Substitutions in a nanobody against a DUF465 domain-containing protein

A phenylalanine, set among leucines and polar side chains on a helical surface, is the most distinctive residue of this site. The target is a DUF465 domain-containing protein from an Acidobacteriota bacterium, and the binder is a nanobody. All structures and outcomes here come from computer prediction, with no laboratory measurement behind them.

Target sequence: MELADPEIRNILLDESDEFLGLVRQHAGFECRLEELAKMPAPTEEEWIEEIQLKKHKLVLKDQMATLIRDYRREKLAVTH

Starting nanobody: EVQLVESGGGLVQAGGSLRLSCVASGITISNSLMAWYRQPPGNERDWVATILLVVKIYADSVKGRFTVSRDNAKNTLYLQMNSLEPEDTATYYCWDVMRNIWGQGTLVTVSS

Backbone model:
């Protein structure tokens, strides 16, 4: 039986310190982006920061997706 | 050639301090998403700290004791480790997350 991505995510949150680290980093970037969104007149530095945070938030999500795919692949190898 | 080289590890007594360095060559890390990870003996790599521009975030286990920083003029990432505990014993790695480049690691041993 094949596990869905949300199920694998929940397993990795419990079992993988590497995955938990990526989740925490992503959440930290979300928190900073929320702070920046509340600013009425962002400086040039804050505008650059927002762009970089959005870019690297996607990089963190890609790393999370890689771990989910690796877990699925490992489980398929075990069932063979 | 692109390299990240960690240094500053060693043997330290519990309660002590160390500062780790990660020198980048072949790339500029001033605006890069950089992270410190550690691998305790016989365990997985575990996230320690991350820096991007002014944003610094830490794992709960090191918050308040460790500080990540970067010196752009020296193209160097730092990890200041204070109040070290035996549980901090690990090989510490720096990571350029976007480029997916890891350093070779530097061993930190904290004795009781």
């Amino acid at each position: 039986m094949e596990l869905a991505d949300p199920e694998i995510r929940n397993i990795l949150l419990d079992e993988s310190d590497e995955f938990l680290g990526l989740v925490r980093q992503h959440a930290g970037f979300e928190c900073r982006l929320e702070e920046l969104a509340k600013m009425p007149a962002p400086t040039e530095e804050e505008w650059i920061e927002e762009i970089q945070l959005k870019k690297h938030k996607l990089v963190l999500k890609d790393q999370m997706a890689t771990l989910i795919r690796d877990y699925r692949r490992e489980k398929l190898a075990v069932t063979h | 050639e692109v390299q990240l080289v960690e240094s500053g590890g060693g043997l330290v007594q519990a309660g002590g301090s160390l500062r780790l360095s990660c020198v980048a060559s072949g790339i500029t890390i001033s605006n890069s998403l950089m992270a410190w990870y550690r691998q305790p003996p016989g365990n997985e790599r575990d996230w320690v700290a991350t820096i991007l521009l002014v944003v610094k975030i830490y794992a709960d286990s090191v918050k308040g004791r460790f500080t990540v920083s970067r010196d752009n003029a020296k193209n160097t990432l730092y990890l200041q480790m204070n109040s070290l505990e035996p549980e901090d014993t690990a090989t510490y790695y720096c990571w350029d997350v976007m480029r997916n480049i890891w350093g070779q690691g530097t061993l930190v041993t904290v004795s009781s």

Numbering runs sequentially along each chain, without an antibody scheme. Initially, binder Leu33, Leu52 and Val55 surround target Phe29, while framework residues Tyr37 and Trp47 meet the target around Gln25. Each trial alters the template, meaning the best design so far, and is compared with it.

Trial 1 changes binder Ile57 to Asp in CDR2, and predicted binding is weaker. The isoleucine lies against target Gln25 and Gly28, whereas the variant cannot be placed reliably. A charged carboxylate is probably a poor cover for the helix surface that a glycine leaves exposed.

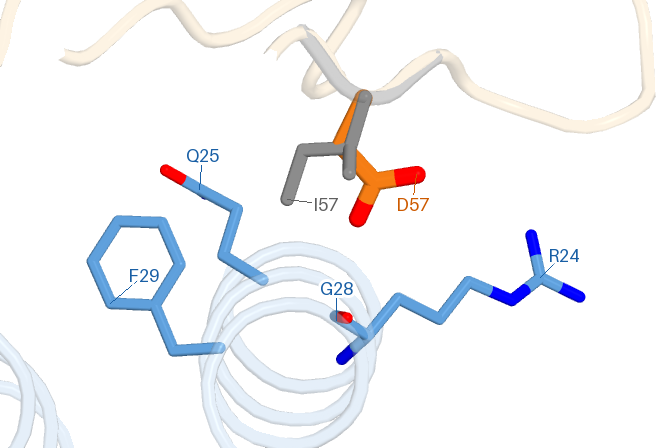
Ile57 to Asp, overlaid on the template's pose near target Gln25, Gly28 and Phe29, with the old side chain gray, the new one orange and target residues blue. Here and below, any dashes link polar atoms that lie close in one sampled model; the description keeps to bonds found in a majority of the models.

In trial 2, binder Met98 to Phe in CDR3 is predicted to be harmful. Methionine rests on target Lys55, and with phenylalanine the docking becomes uncertain. A rigid ring may adapt less well here than a flexible chain.

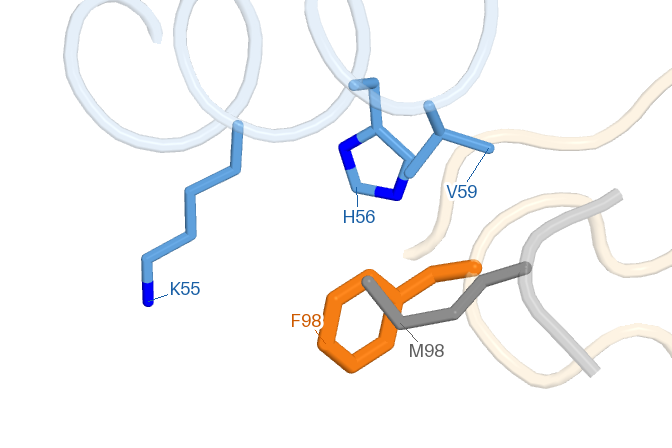
Met98 to Phe beside target Lys55, His56 and Val59.

Trial 3 combines binder Leu33 to Trp in CDR1 with Leu53 to Ile in CDR2, giving weaker predicted binding. In the template, Leu33 touches target Phe29, His56 and Leu60, and binder Leu53 touches target Glu49 and Gln52. No dependable arrangement emerges for the variant, and either the bulky indole or the altered branching could be responsible.

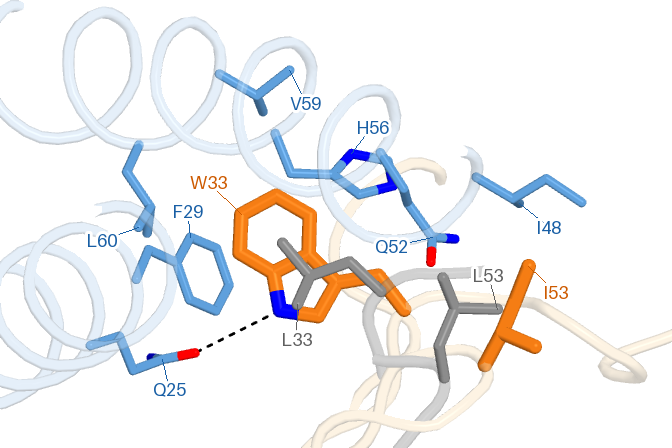
Leu33 to Trp and Leu53 to Ile near target Phe29, Gln52, His56 and Leu60.

Binder Val97 to His in CDR3, trial 4, weakens predicted binding. Valine only grazes target Val59, Leu60 and Gln63. The histidine variant has no well-defined placement, perhaps because a polar ring suits this largely aliphatic patch poorly.

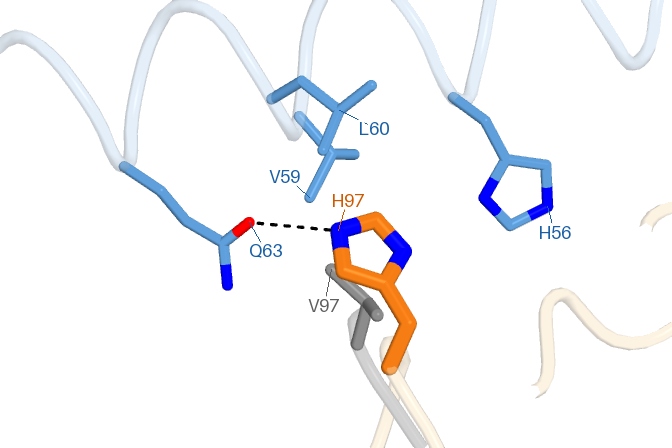
Val97 to His beside target Val59, Leu60 and Gln63.

Trial 5, binder Leu52 to Arg in CDR2, is predicted to be harmful. The leucine nestles among target Phe29, Leu53 and His56, and the modelled complex is unreliable without it. Arginine would bring a long, charged group into a mostly nonpolar setting.

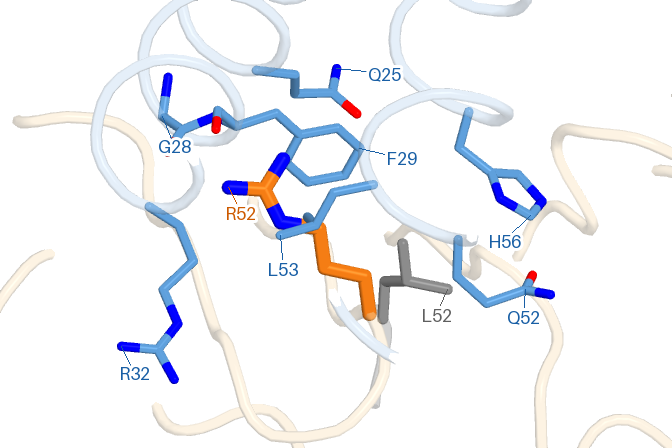
Leu52 to Arg, overlaid on the template's pose near target Phe29, Leu53 and His56.

With binder Val97 to Trp in trial 6, predicted binding is weaker. Valine's light contact with target Val59, Leu60 and Gln63 gives way to uncertain docking. Tryptophan is hydrophobic but may need more room than is available, and its failure alongside histidine suggests that rings fit badly here.

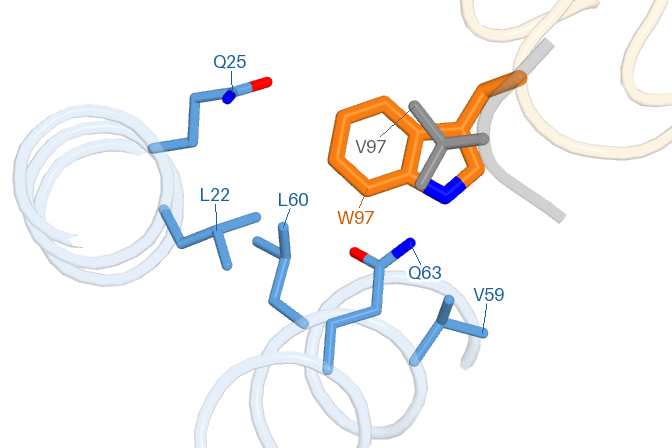
Val97 to Trp near target Val59, Leu60 and Gln63.

Trial 7 changes binder Ile57 to Thr and lowers predicted affinity. Threonine keeps the branch at the beta carbon but is shorter and carries a hydroxyl, so it probably covers target Gln25 and Gly28 less well. Its own contacts cannot be assigned with confidence.

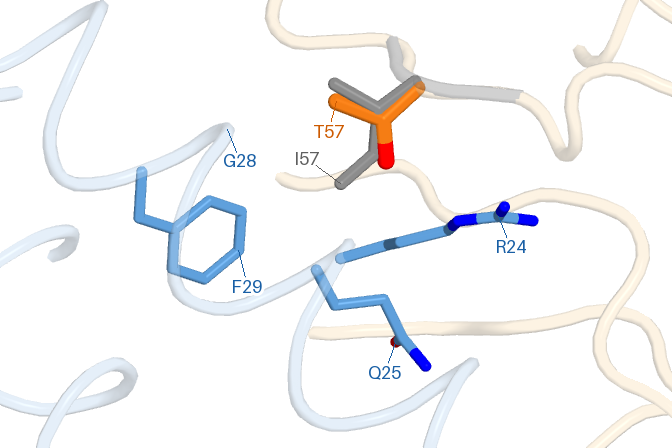
Ile57 to Thr, overlaid on the template's pose near target Gln25, Gly28 and Phe29.

Trial 8 pairs binder Leu33 to Val with Leu53 to Ser, and predicted binding is weaker. Both substitutions remove nonpolar surface, the first facing target Phe29, His56 and Leu60, the second facing target Glu49 and Gln52. The variant lacks a credible placement, and the two effects cannot be separated.

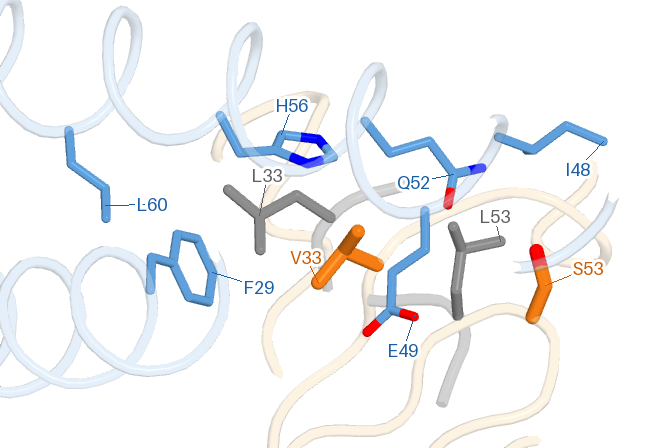
Leu33 to Val and Leu53 to Ser near target Phe29, Glu49, Gln52 and His56.

Binder Leu52 to Pro is predicted to be harmful in trial 9. Proline lacks leucine's reach toward target Phe29, Leu53 and His56, and it also restricts the backbone. Either could explain why the complex is no longer well defined.

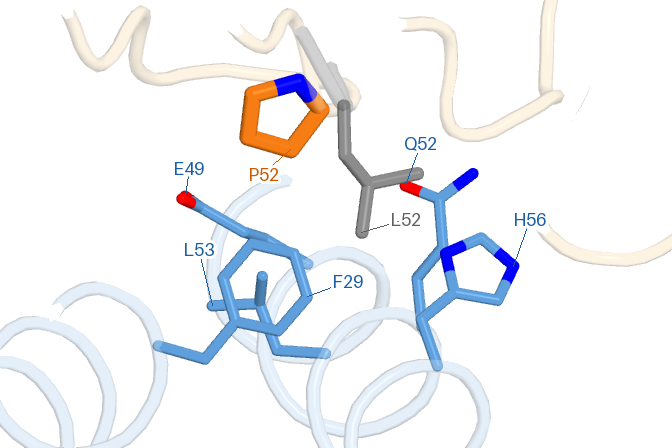
Leu52 to Pro beside target Phe29, Leu53 and His56.

In trial 10, binder Leu53 to Val weakens predicted binding. The leucine leans on target Glu49 and Gln52, and the shorter valine may not reach them, though its placement is too uncertain to tell. Nonpolar character alone appears insufficient at this position.

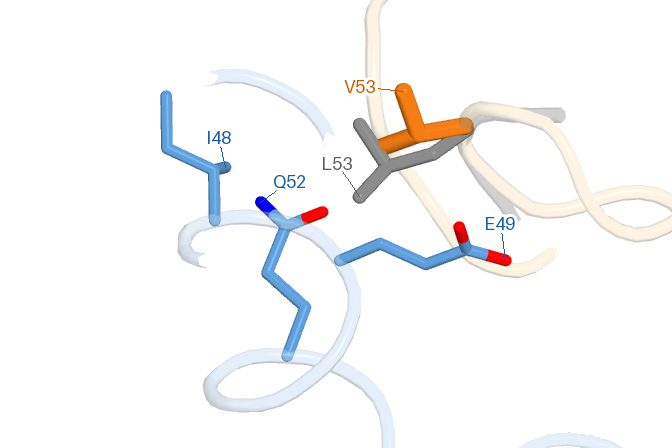
Leu53 to Val near target Ile48, Glu49 and Gln52.

Predicted binding is weaker after binder Val55 to Gly in CDR2, trial 11. Valine contacts target Phe29, Arg32 and Leu53. Glycine removes that side chain and allows the loop more freedom, both plausible reasons for the uncertain docking that follows.

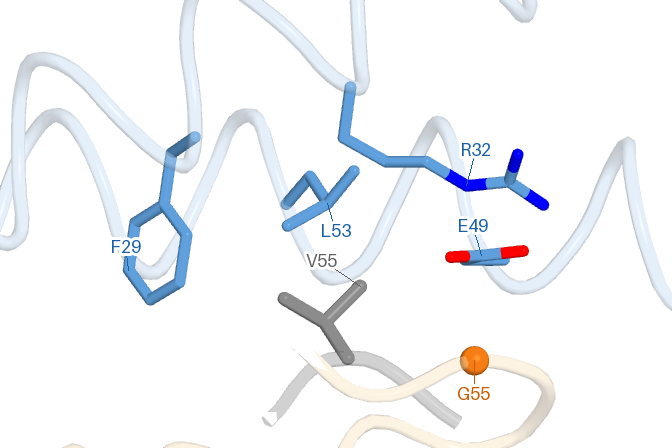
Val55 to Gly beside target Phe29, Arg32 and Leu53.

Trial 12 changes binder Val97 to Ile, and predicted binding is stronger. Where valine merely brushes the surface, isoleucine packs against target Leu60 and Gln63, and its backbone hydrogen-bonds to Gln63. One extra carbon seems to fill a gap that neither ring suits. Elsewhere, binder Tyr37 gains a hydrogen bond to the target Glu18 backbone, and Ile57 reaches target Phe29. Binder Val55 trades target Phe29 and Arg32 for Glu49, which binder Leu53 releases. This variant becomes the template.

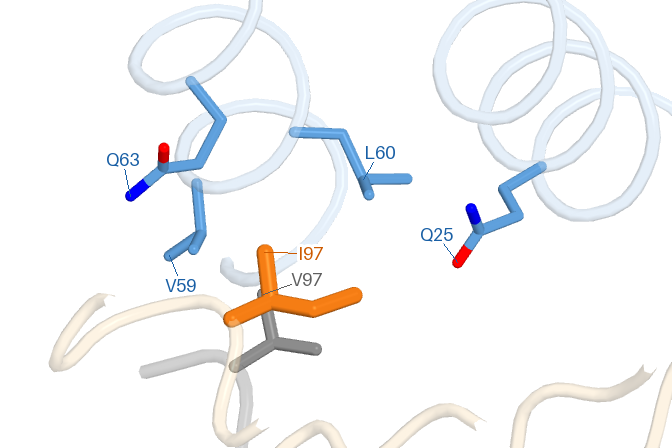
Val97 to Ile beside target Val59, Leu60 and Gln63.

Trial 13 joins binder Leu52 to Phe with Asn100 to Leu in CDR3, and predicted binding is much weaker. In the template, Leu52 fits among target Phe29, Gln52, Leu53 and His56, while Asn100 touches target Gln63. The variant finds no reliable position. Crowding by the ring or loss of the polar amide might be the cause, but neither substitution is tested alone.

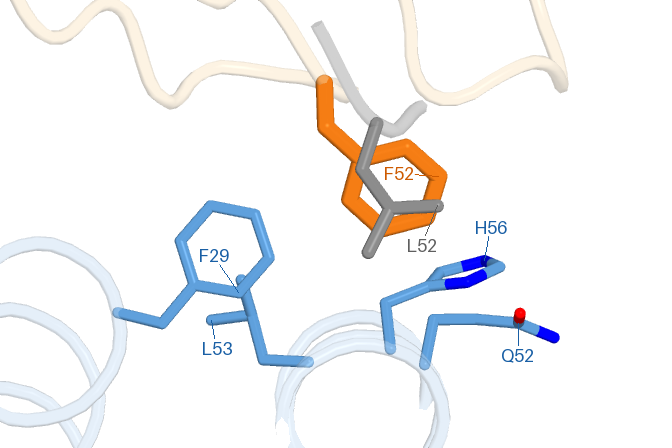
Leu52 to Phe among target Phe29, Gln52, Leu53 and His56.

In trial 14, binder Ile57 to Leu is predicted to be helpful. Isoleucine now contacts target Gln25 and Phe29, and leucine keeps both while adding Gly28. Moving the branch one carbon outward apparently lets the same nonpolar bulk lie better over the glycine. Binder Val55 regains target Phe29, although Tyr37 loses its bond to the target Glu18 backbone. Leu57 joins Ile97 in the template.

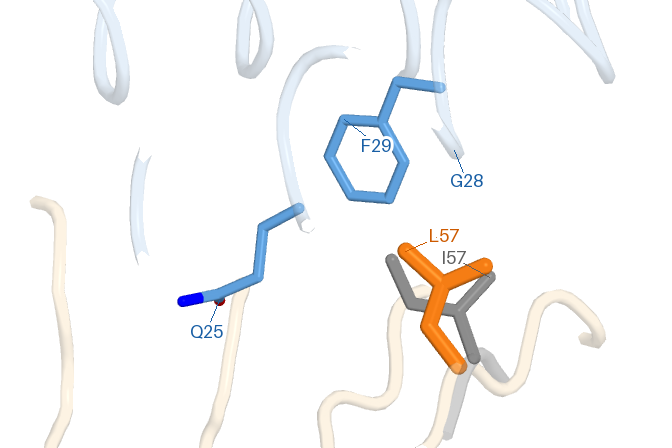
Ile57 to Leu beside target Gln25, Gly28 and Phe29.

Trial 15 combines binder Val54 to Ser in CDR2 with Met98 to Gln, giving stronger predicted binding. Residue 54 skims target Glu49 both before and after, and glutamine rests on target Val59 as methionine now does, so the contacts do not explain the gain. More polar side chains may suit these peripheral positions, but neither can be credited individually. Both are carried forward.

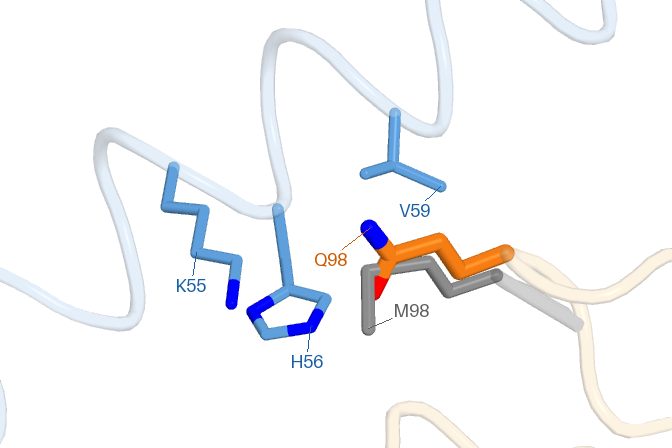
Met98 to Gln near target Lys55, His56 and Val59.

Binder Leu33 to Gln, trial 16, is predicted to be very harmful. Leucine spans target Phe29, His56 and Leu60, and the glutamine variant cannot be docked convincingly. As the two side chains are similar in size, the likely cost is placing a polar amide against a hydrophobic patch.

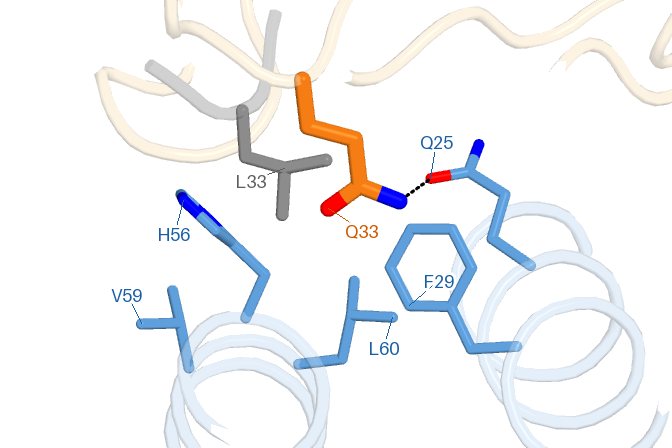
Leu33 to Gln beside target Phe29, His56 and Leu60.

Trial 17 changes binder Leu57 to Val, and predicted binding is much weaker. Valine retains target Gly28 and Phe29 but loses Gln25, while binder Val55 picks up target Arg32. Taken with the aspartate, threonine and isoleucine results, this suggests that the position needs a nonpolar side chain long enough to span all three target residues.

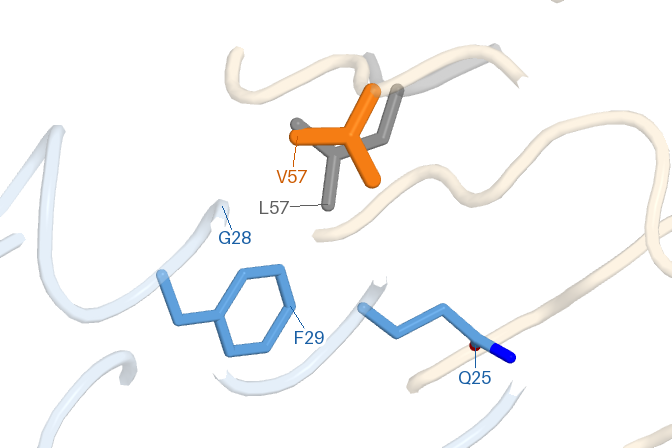
Leu57 to Val beside target Gln25, Gly28 and Phe29.

The best design is that of trial 15, carrying Val54 to Ser, Ile57 to Leu, Val97 to Ile and Met98 to Gln. Its predicted binding is far stronger than that of the starting nanobody, although the modelled interface is only moderately certain.

Final nanobody: EVQLVESGGGLVQAGGSLRLSCVASGITISNSLMAWYRQPPGNERDWVATILLSVKLYADSVKGRFTVSRDNAKNTLYLQMNSLEPEDTATYYCWDIQRNIWGQGTLVTVSS

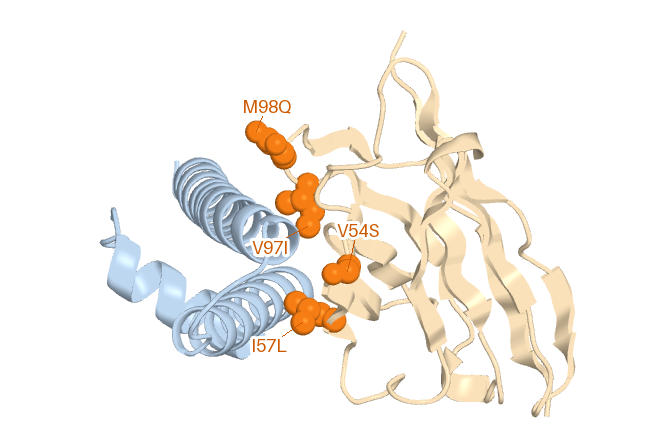
The final complex, with the target pale blue, the binder pale orange and side chains that differ from the start as orange spheres.

For this target, the predictions favor medium-sized aliphatic side chains around its Phe29: leucine at binder positions 33, 52 and 57, and valine at 55. They also favor leucine at binder position 53 against target Gln52, and isoleucine at 97 against target Leu60 and Gln63. At the periphery, binder Ser54 and Gln98 are favored as a pair. Binder Tyr37 and Thr50 hydrogen-bond to target Gln25, Trp47 covers target Gly21, Arg24 and Gln25, and Trp95 meets target Leu22 and Gln63, though no trial tests these residues.

The predictions argue against polar or charged groups at binder positions 33, 52 and 57, shorter side chains at 53, 55 and 57, proline at 52, and aromatic rings at 97 and 98. The modelled packing is sensitive to shape, and a single carbon added, removed or moved can change the outcome.